# Reshaping a minibinder against a Fusibacter hemerythrin-like protein

The target is a hemerythrin-like iron-binding protein from Fusibacter.

Target sequence: MLAWKREFEFGIPVIDDQHRRLIEIGGNLFELVNDDTRDDYFDEIVAMLRELEAYTVNHFEEEEALFDAVDYMGSMAHKFEHKIFVKKLEDFMSDLDAVDSNQKETLLNLLNFIADWLVLHIVKTDREYVPLLFAARK

Starting binder: MSEAEQLLERLERMLETLTEEIRELAKEAERTGDKELGRRIAEKAAAAQILIFLMIIVEIIKRQ

Backbone model:
């Protein structure tokens, strides 16, 4: 059961409040699922994925606006990566809407895709972004 | 261990790593006043939010 833990606190109040609220929402949904004897929560899962999609698009837009404000030279490559991810996410969401069978497998494939993308994005961005920012600060 | 359980364990490890990285960046930002560290923190925090979304979804799938 997912619950707020002190290990999740970054020490940045705005971010910690956002994460605490998300965990609370997830906990409420999990309790609802636990009280139900049926195994048909596909619509609720899709709704959560739509919330994730909306959050991700909004975050990318905020990040890109910040990059534009400081004339970050790598911003076009970063925006391209964001567009590719959003496009693939939209394609997966369309596949989910069309699936009558294998829903669990399709969902796990999507979740693994998102997790894999996060790993690659974080590692690649750290290697490309940080050196460029250091050089730009001179 | 099921595929959902394996994914959940992976996501938990990723979140723990990100949390530690953000804490270290926050300490460095306080010490140096480097504004670019705030940008890195924000990006990692967004990744953490996505991880939490995924963990919630995997918990529900695991019950199914």
């Amino acid at each position: 059961m997912l619950a707020w833990k002190r290990e999740f606190e970054f020490g940045i109040p705005v971010i910690d409040d956002q994460h605490r609220r998300l965990i609370e929402i997830g906990g409420n949904l999990f309790e609802l699922v636990n009280d139900d004897t049926r195994d048909d929560y596909f619509d609720e899962i899709v709704a959560m994925l739509r919330e994730l999609e909306a959050y991700t698009v909004n975050h990318f837009e905020e990040e890109e606006a910040l990059f534009d404000a400081v004339d970050y030279m790598g911003s076009m490559a970063h925006k391209f990566e964001h567009k590719i991810f959003v496009k693939k996410l939209e394609d997966f969401m369309s596949d989910l809407d069309a699936v009558d069978s294998n829903q669990k497998e399709t969902l796990l494939n999507l979740l693994n895709f998102i997790a894999d993308w996060l790993v690659l994005h974080i590692v690649k961005t750290d290697r490309e972004y940080v050196p460029l920012l250091f050089a730009a600060r001179k | 261990m099921s595929e959902a359980e394996q994914l959940l364990e992976r996501l938990e490890r990723m979140l723990e790593t990100l949390t530690e990285e953000i804490r270290e960046l926050a300490k460095e930002a306080e010490r140096t006043g480097d504004k670019e560290l705030g940008r890195r923190i924000a990006e990692k925090a967004a990744a953490a939010q996505i991880l939490i979304f995924l963990m919630i979804i995997v918990e529900i799938i695991k019950r199914q």

Every complex described here is a computed model, and every binding outcome is a prediction rather than a measurement.

## The C-terminal half of helix 2 and outlying contacts

In the predictions, I61→K/R63→Y appears to compromise binding severely. In the starting binder, I61 rests against target K104, L107 and L108, while R63 touches target V33 and hydrogen-bonds to N34. The variant cannot be placed reliably, so its contacts are unknown. A lysine beside leucines and another lysine is a plausible liability, but the tyrosine could share the blame.

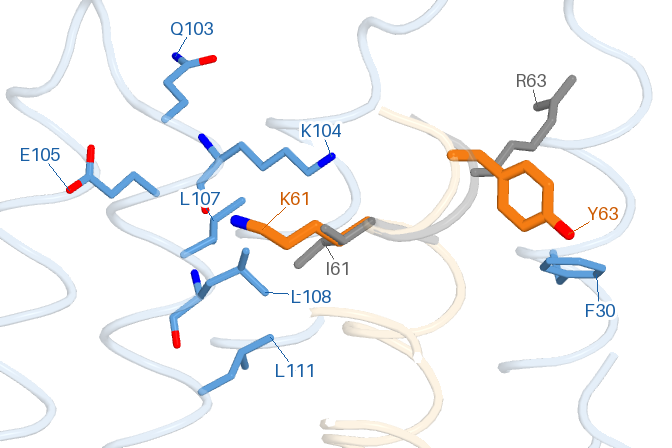
I61→K/R63→Y laid onto the earlier design's pose near target F30, K104, L107 and L108, with old side chains gray, new ones orange and target residues blue. These views use one predicted model apiece and draw its polar contacts as dashes; only those that persist from model to model count as bonds in the text.

With E3→V/L54→F, the modelled binder may well hold the target far less avidly. Binder E3 originally meets target L108, and binder L54 lies against target I114 and A115. Again no trustworthy pose emerges. A rigid ring may be too bulky for the leucine's space, although the two substitutions are not separated.

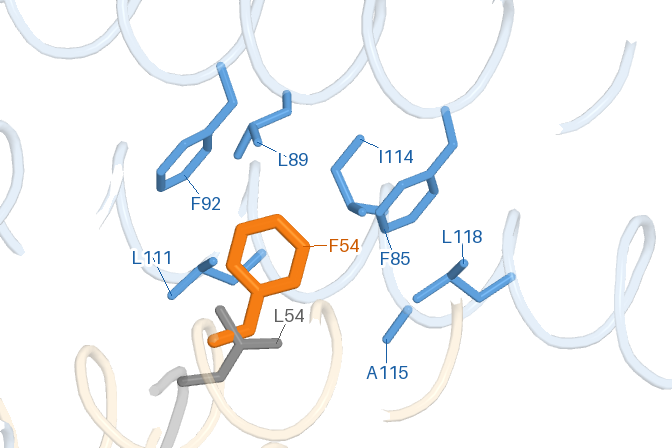
L54→F among target F85, L111, I114, A115 and L118.

R40→K/R63→K is predicted to leave the binder about as potent as the starting design. Binder position 40 keeps target Y129 and trades V130 for a salt bridge to D126. Position 63 moves from target V33 to F30 and retains its hydrogen bond to N34. Both side chains stay long and positive, which may be why so little changes. Neither is kept.

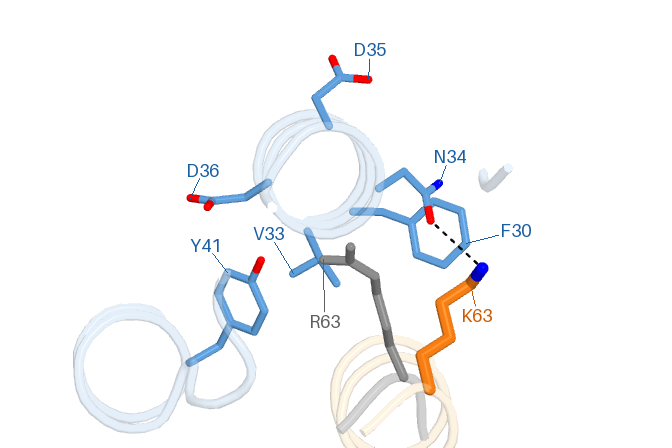
R63→K beside target F30, V33 and N34.

Under Q49→E/Q64→D, predicted affinity goes down. Binder Q49 sits against target H19, L22 and Y55, whereas the terminal Q64 only grazes the target around Y41. With no dependable pose for the variant, the explanation is a guess: a partly buried carboxylate at 49 could be costly to strip of water. The starting design remains the best so far.

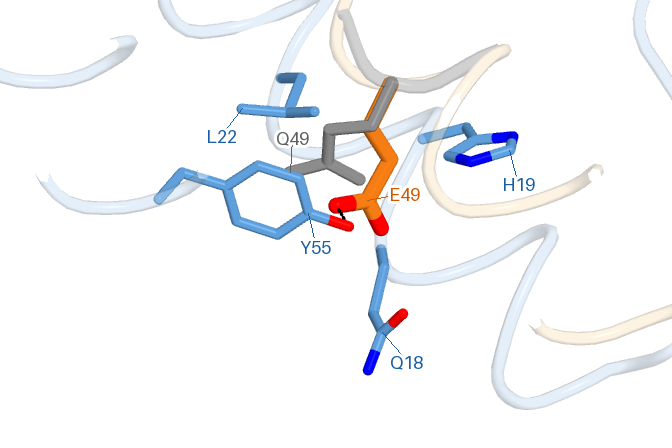
Q49→E near target Q18, H19, L22 and Y55.

## The middle of helix 2

In the models, L54→M appears to boost binding. The binder's methionine keeps the leucine's contacts with target I114 and A115 and also reaches L111, while binder R10 picks up target A115. A flexible, unbranched chain probably follows this hydrophobic surface better than leucine does, without the bulk of the phenylalanine tried earlier. M54 is carried forward.

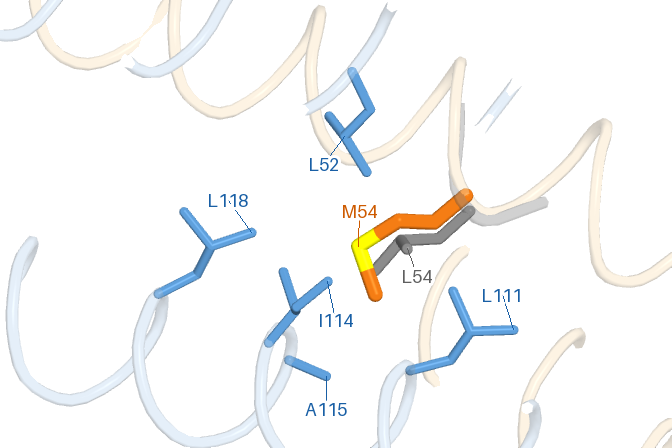
L54→M among target L52, L111, I114, A115 and L118.

With K44→E/Q49→T, the binder is expected to grip the target more avidly. Binder K44 gives up a salt bridge to target D126, and its replacement merely brushes T125. Binder T49 meets target H19, L22 and Y55, just as the glutamine did. Elsewhere, binder F53 gains target I25 and binder I60 gains target F30, while helix 1 loses some contacts. A compact, neutral threonine may let helix 2 seat better, but the contacts do not clearly explain the gain. Both substitutions join the best design so far.

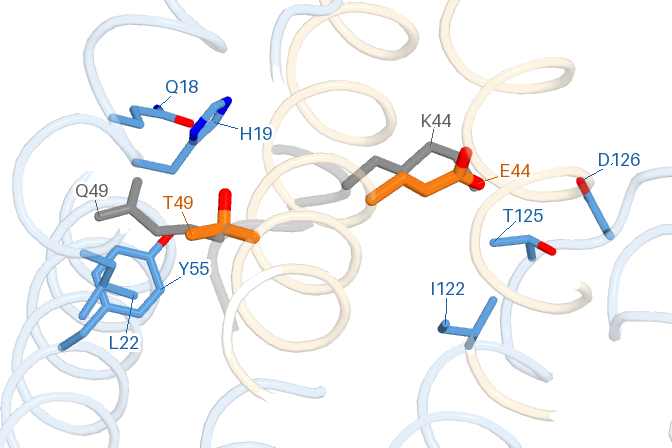
Q49→T and K44→E with target H19, L22, Y55, T125 and D126.

## Around the target's N-terminal segment

T19→S is computed to leave the binder about as potent as the best design so far. Binder T19, on helix 1, only skims target F10, and the serine lies against target E7 instead. Losing a methyl group at so light a contact seems to matter little, and the variant is set aside.

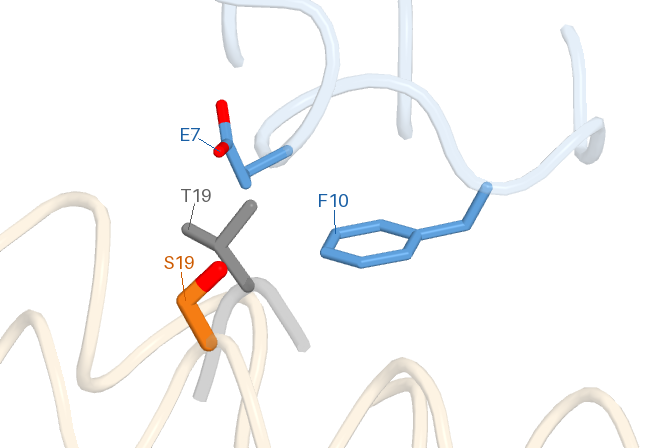
T19→S beside target E7 and F10.

Under T19→S/I22→F, predicted affinity holds steady. Binder I22 has no consistent partner at this stage, whereas F22 reaches target F10, and S19 touches target E7 and F10. Helix 1 also gains a salt bridge from its E12 to target K5, but binder M14 loses target A115 and binder F53 loses target I25. Gains and losses may cancel, and the pair is not adopted.

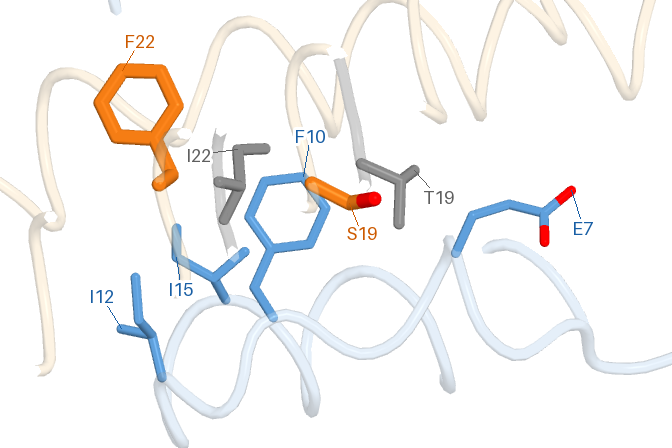
T19→S/I22→F near target E7, F10, I12 and I15.

On its own, I22→F appears to weaken modelled binding. The ring still finds target F10, but binder T49 comes away from target H19 and L22. Comparison with the previous variant suggests that the smaller serine at binder position 19 helps accommodate the ring. A new aromatic contact can evidently come at a price on the other helix. The best design so far is unchanged.

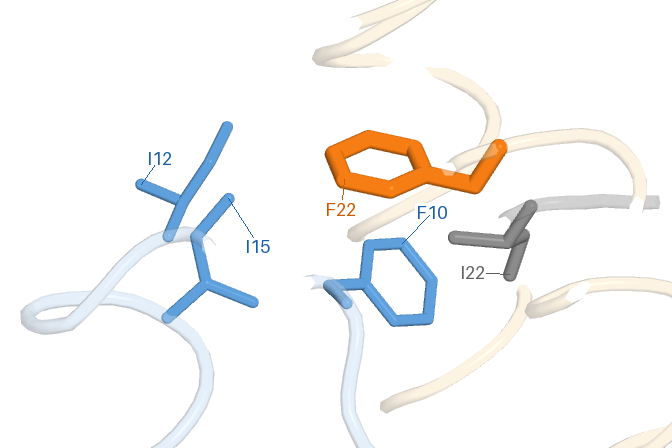
I22→F beside target F10, I12 and I15.

With T19→S/I22→F/A46→K, the binder may well engage the target more avidly, according to the prediction. Binder A46 touched only target H59, while the lysine also lies along Y55 and forms a salt bridge with E62. The pose shifts, binder S19 hydrogen-bonds to the backbone of target F8, and binder F22 meets target F10. Because the other two substitutions were neutral together, K46 makes the difference in this background, probably by offering a long aliphatic stem and a positive tip near an acidic patch. All three are carried forward.

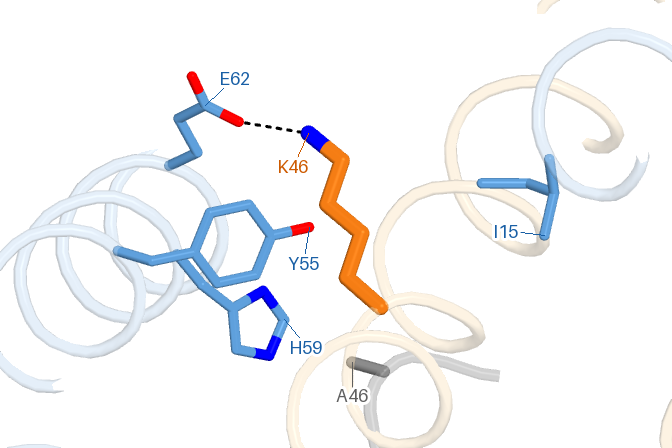
A46→K with target I15, Y55, H59 and E62.

L15→V/E59→Y is predicted to render the binder far less potent than the best design so far. Binder V15 still touches target F8, as the leucine did. Binder E59 lay against target L2, and the tyrosine adds M1 and F30, with hydrogen bonds to the backbone of M1 and L2. Binder I60 loses target M48 and binder R63 loses target V33, so the end of helix 2 may be disturbed, but the contacts hardly account for so large a drop.

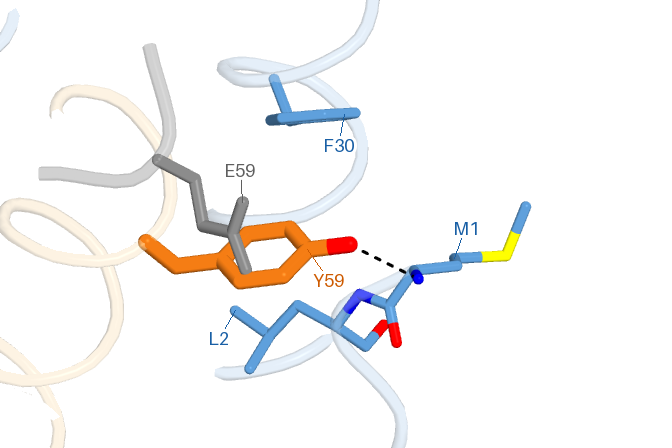
E59→Y beside target M1, L2 and F30.

Under L11→A/M55→V, computed affinity falls steeply. Binder L11 makes only glancing contact with target A115, and binder M55 rests on target L2. The variant has no reliable placement. Trimming both side chains, and putting a β-branched residue in a helix, might undermine the binder's own fold as well as the interface. Both this variant and the previous one are dropped.

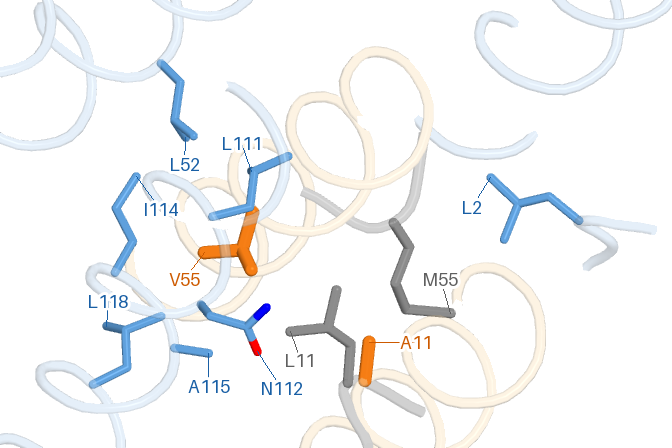
M55→V and L11→A laid onto the earlier design's pose, near target L2, L111, A115 and L118.

## Along the length of helix 2

In the predictions, F53→V/Q64→E appears to compromise binding. Binder F53 spans target M48, E51 and L52; valine keeps L52 and picks up L22 but loses the others. Binder E64 settles against target Y41, which the glutamine only grazed. Valine may be too short for its site, although the added charge near target D39 and D40 could also hurt. Neither is kept.

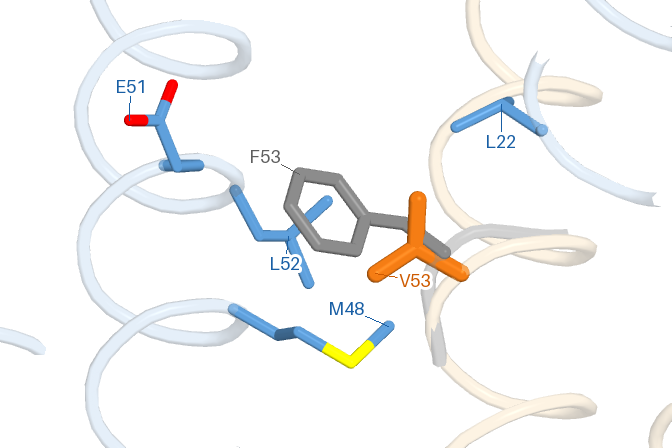
F53→V among target L22, M48, E51 and L52.

With R40→A/F53→M, the modelled binder may well hold the target more avidly. Binder M53 retains target E51 and L52 and exchanges M48 for Y55. Binder A40 keeps target L133 but lacks the arginine's contact with L66. Nearby, binder T49 gains a hydrogen bond to target Y55, and binder M54 reaches target L52. Methionine plausibly offers reach that valine lacks and flexibility that phenylalanine lacks, though removing the arginine may contribute too. Both are carried forward.

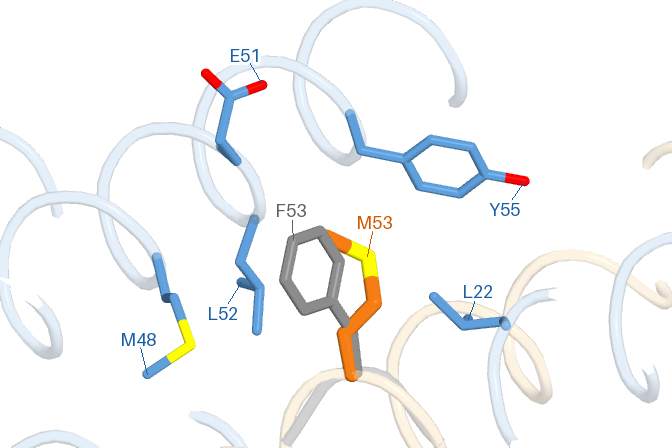
F53→M among target L22, M48, E51, L52 and Y55.

R39→Q is expected to leave the binder about as potent as before. Both the old and the new side chain scarcely reach target L66, so the charge at this peripheral position seems unimportant. The substitution is not retained.

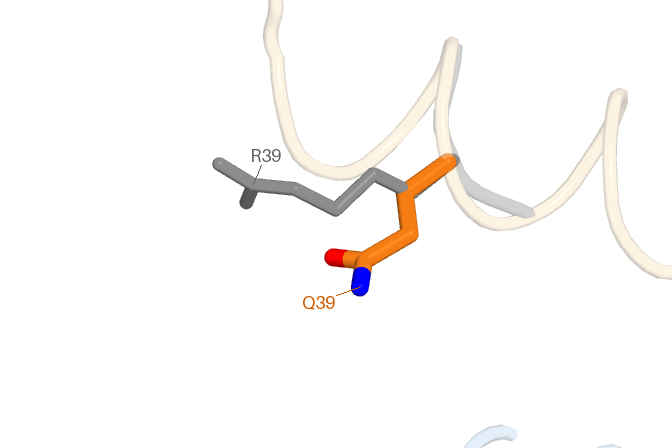
R39→Q, with no target residue close enough to be drawn.

Under R39→F/R63→S, predicted affinity holds steady. Binder F39 makes fuller contact with target L66 than the arginine did, and binder S63 maintains the contact that R63 had with target F30. Both positions seem to be tolerant edges of the interface, and the best design so far stands.

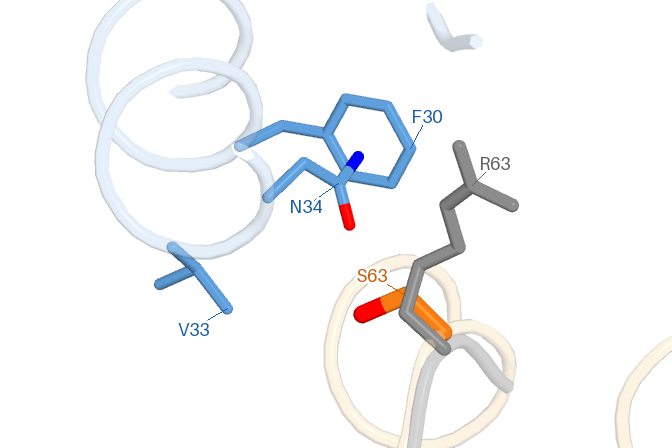
R63→S near target F30, V33 and N34.

## The interface as a whole

The best design overall is the R40→A/F53→M variant, which is predicted to bind far better than the start. In full, it carries T19→S/I22→F/R40→A/K44→E/A46→K/Q49→T/F53→M/L54→M.

Final binder: MSEAEQLLERLERMLETLSEEFRELAKEAERTGDKELGRAIAEEAKAATILIMMMIIVEIIKRQ

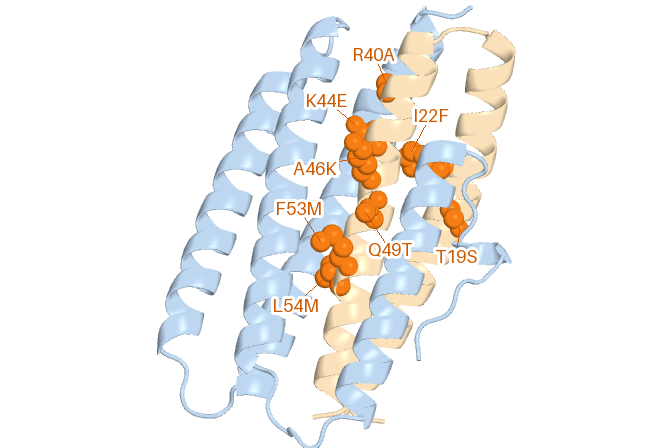
The whole final complex, with the target pale blue, the binder pale orange and side chains that differ from the start as orange spheres.

The predictions favor a hydrophobic face on binder helix 2, with I50, I57, I60 and I61 covering target residues such as I45, M48, L52, L108 and L118. Within that face they prefer flexible methionine at 54, against target L111, I114 and A115, and probably at 53, although that substitution is never isolated. Beside target H19 and Y55, the favored design has a small, neutral hydrogen-bonding residue at binder position 49. Lysine suits position 46, where it still lies against target Y55 and H59 in the final model, though its salt bridge does not persist.

On helix 1, the predictions accept phenylalanine at 22 against target F10 when serine at 19 accompanies it. Salt bridges border the interface, from binder R10 to target D116, binder E12 and E16 to target K5, and binder D34 to target R137, but none of these is tested directly. Binder positions 39, 40 and 63 tolerate several kinds of side chain.

The predictions disfavor introducing F22 alone. With less certainty, since each came paired with another substitution, they also argue against charge at 49 or 61, aromatic bulk at 54 or 59, and shortened hydrophobic side chains at 11, 15, 53 or 55.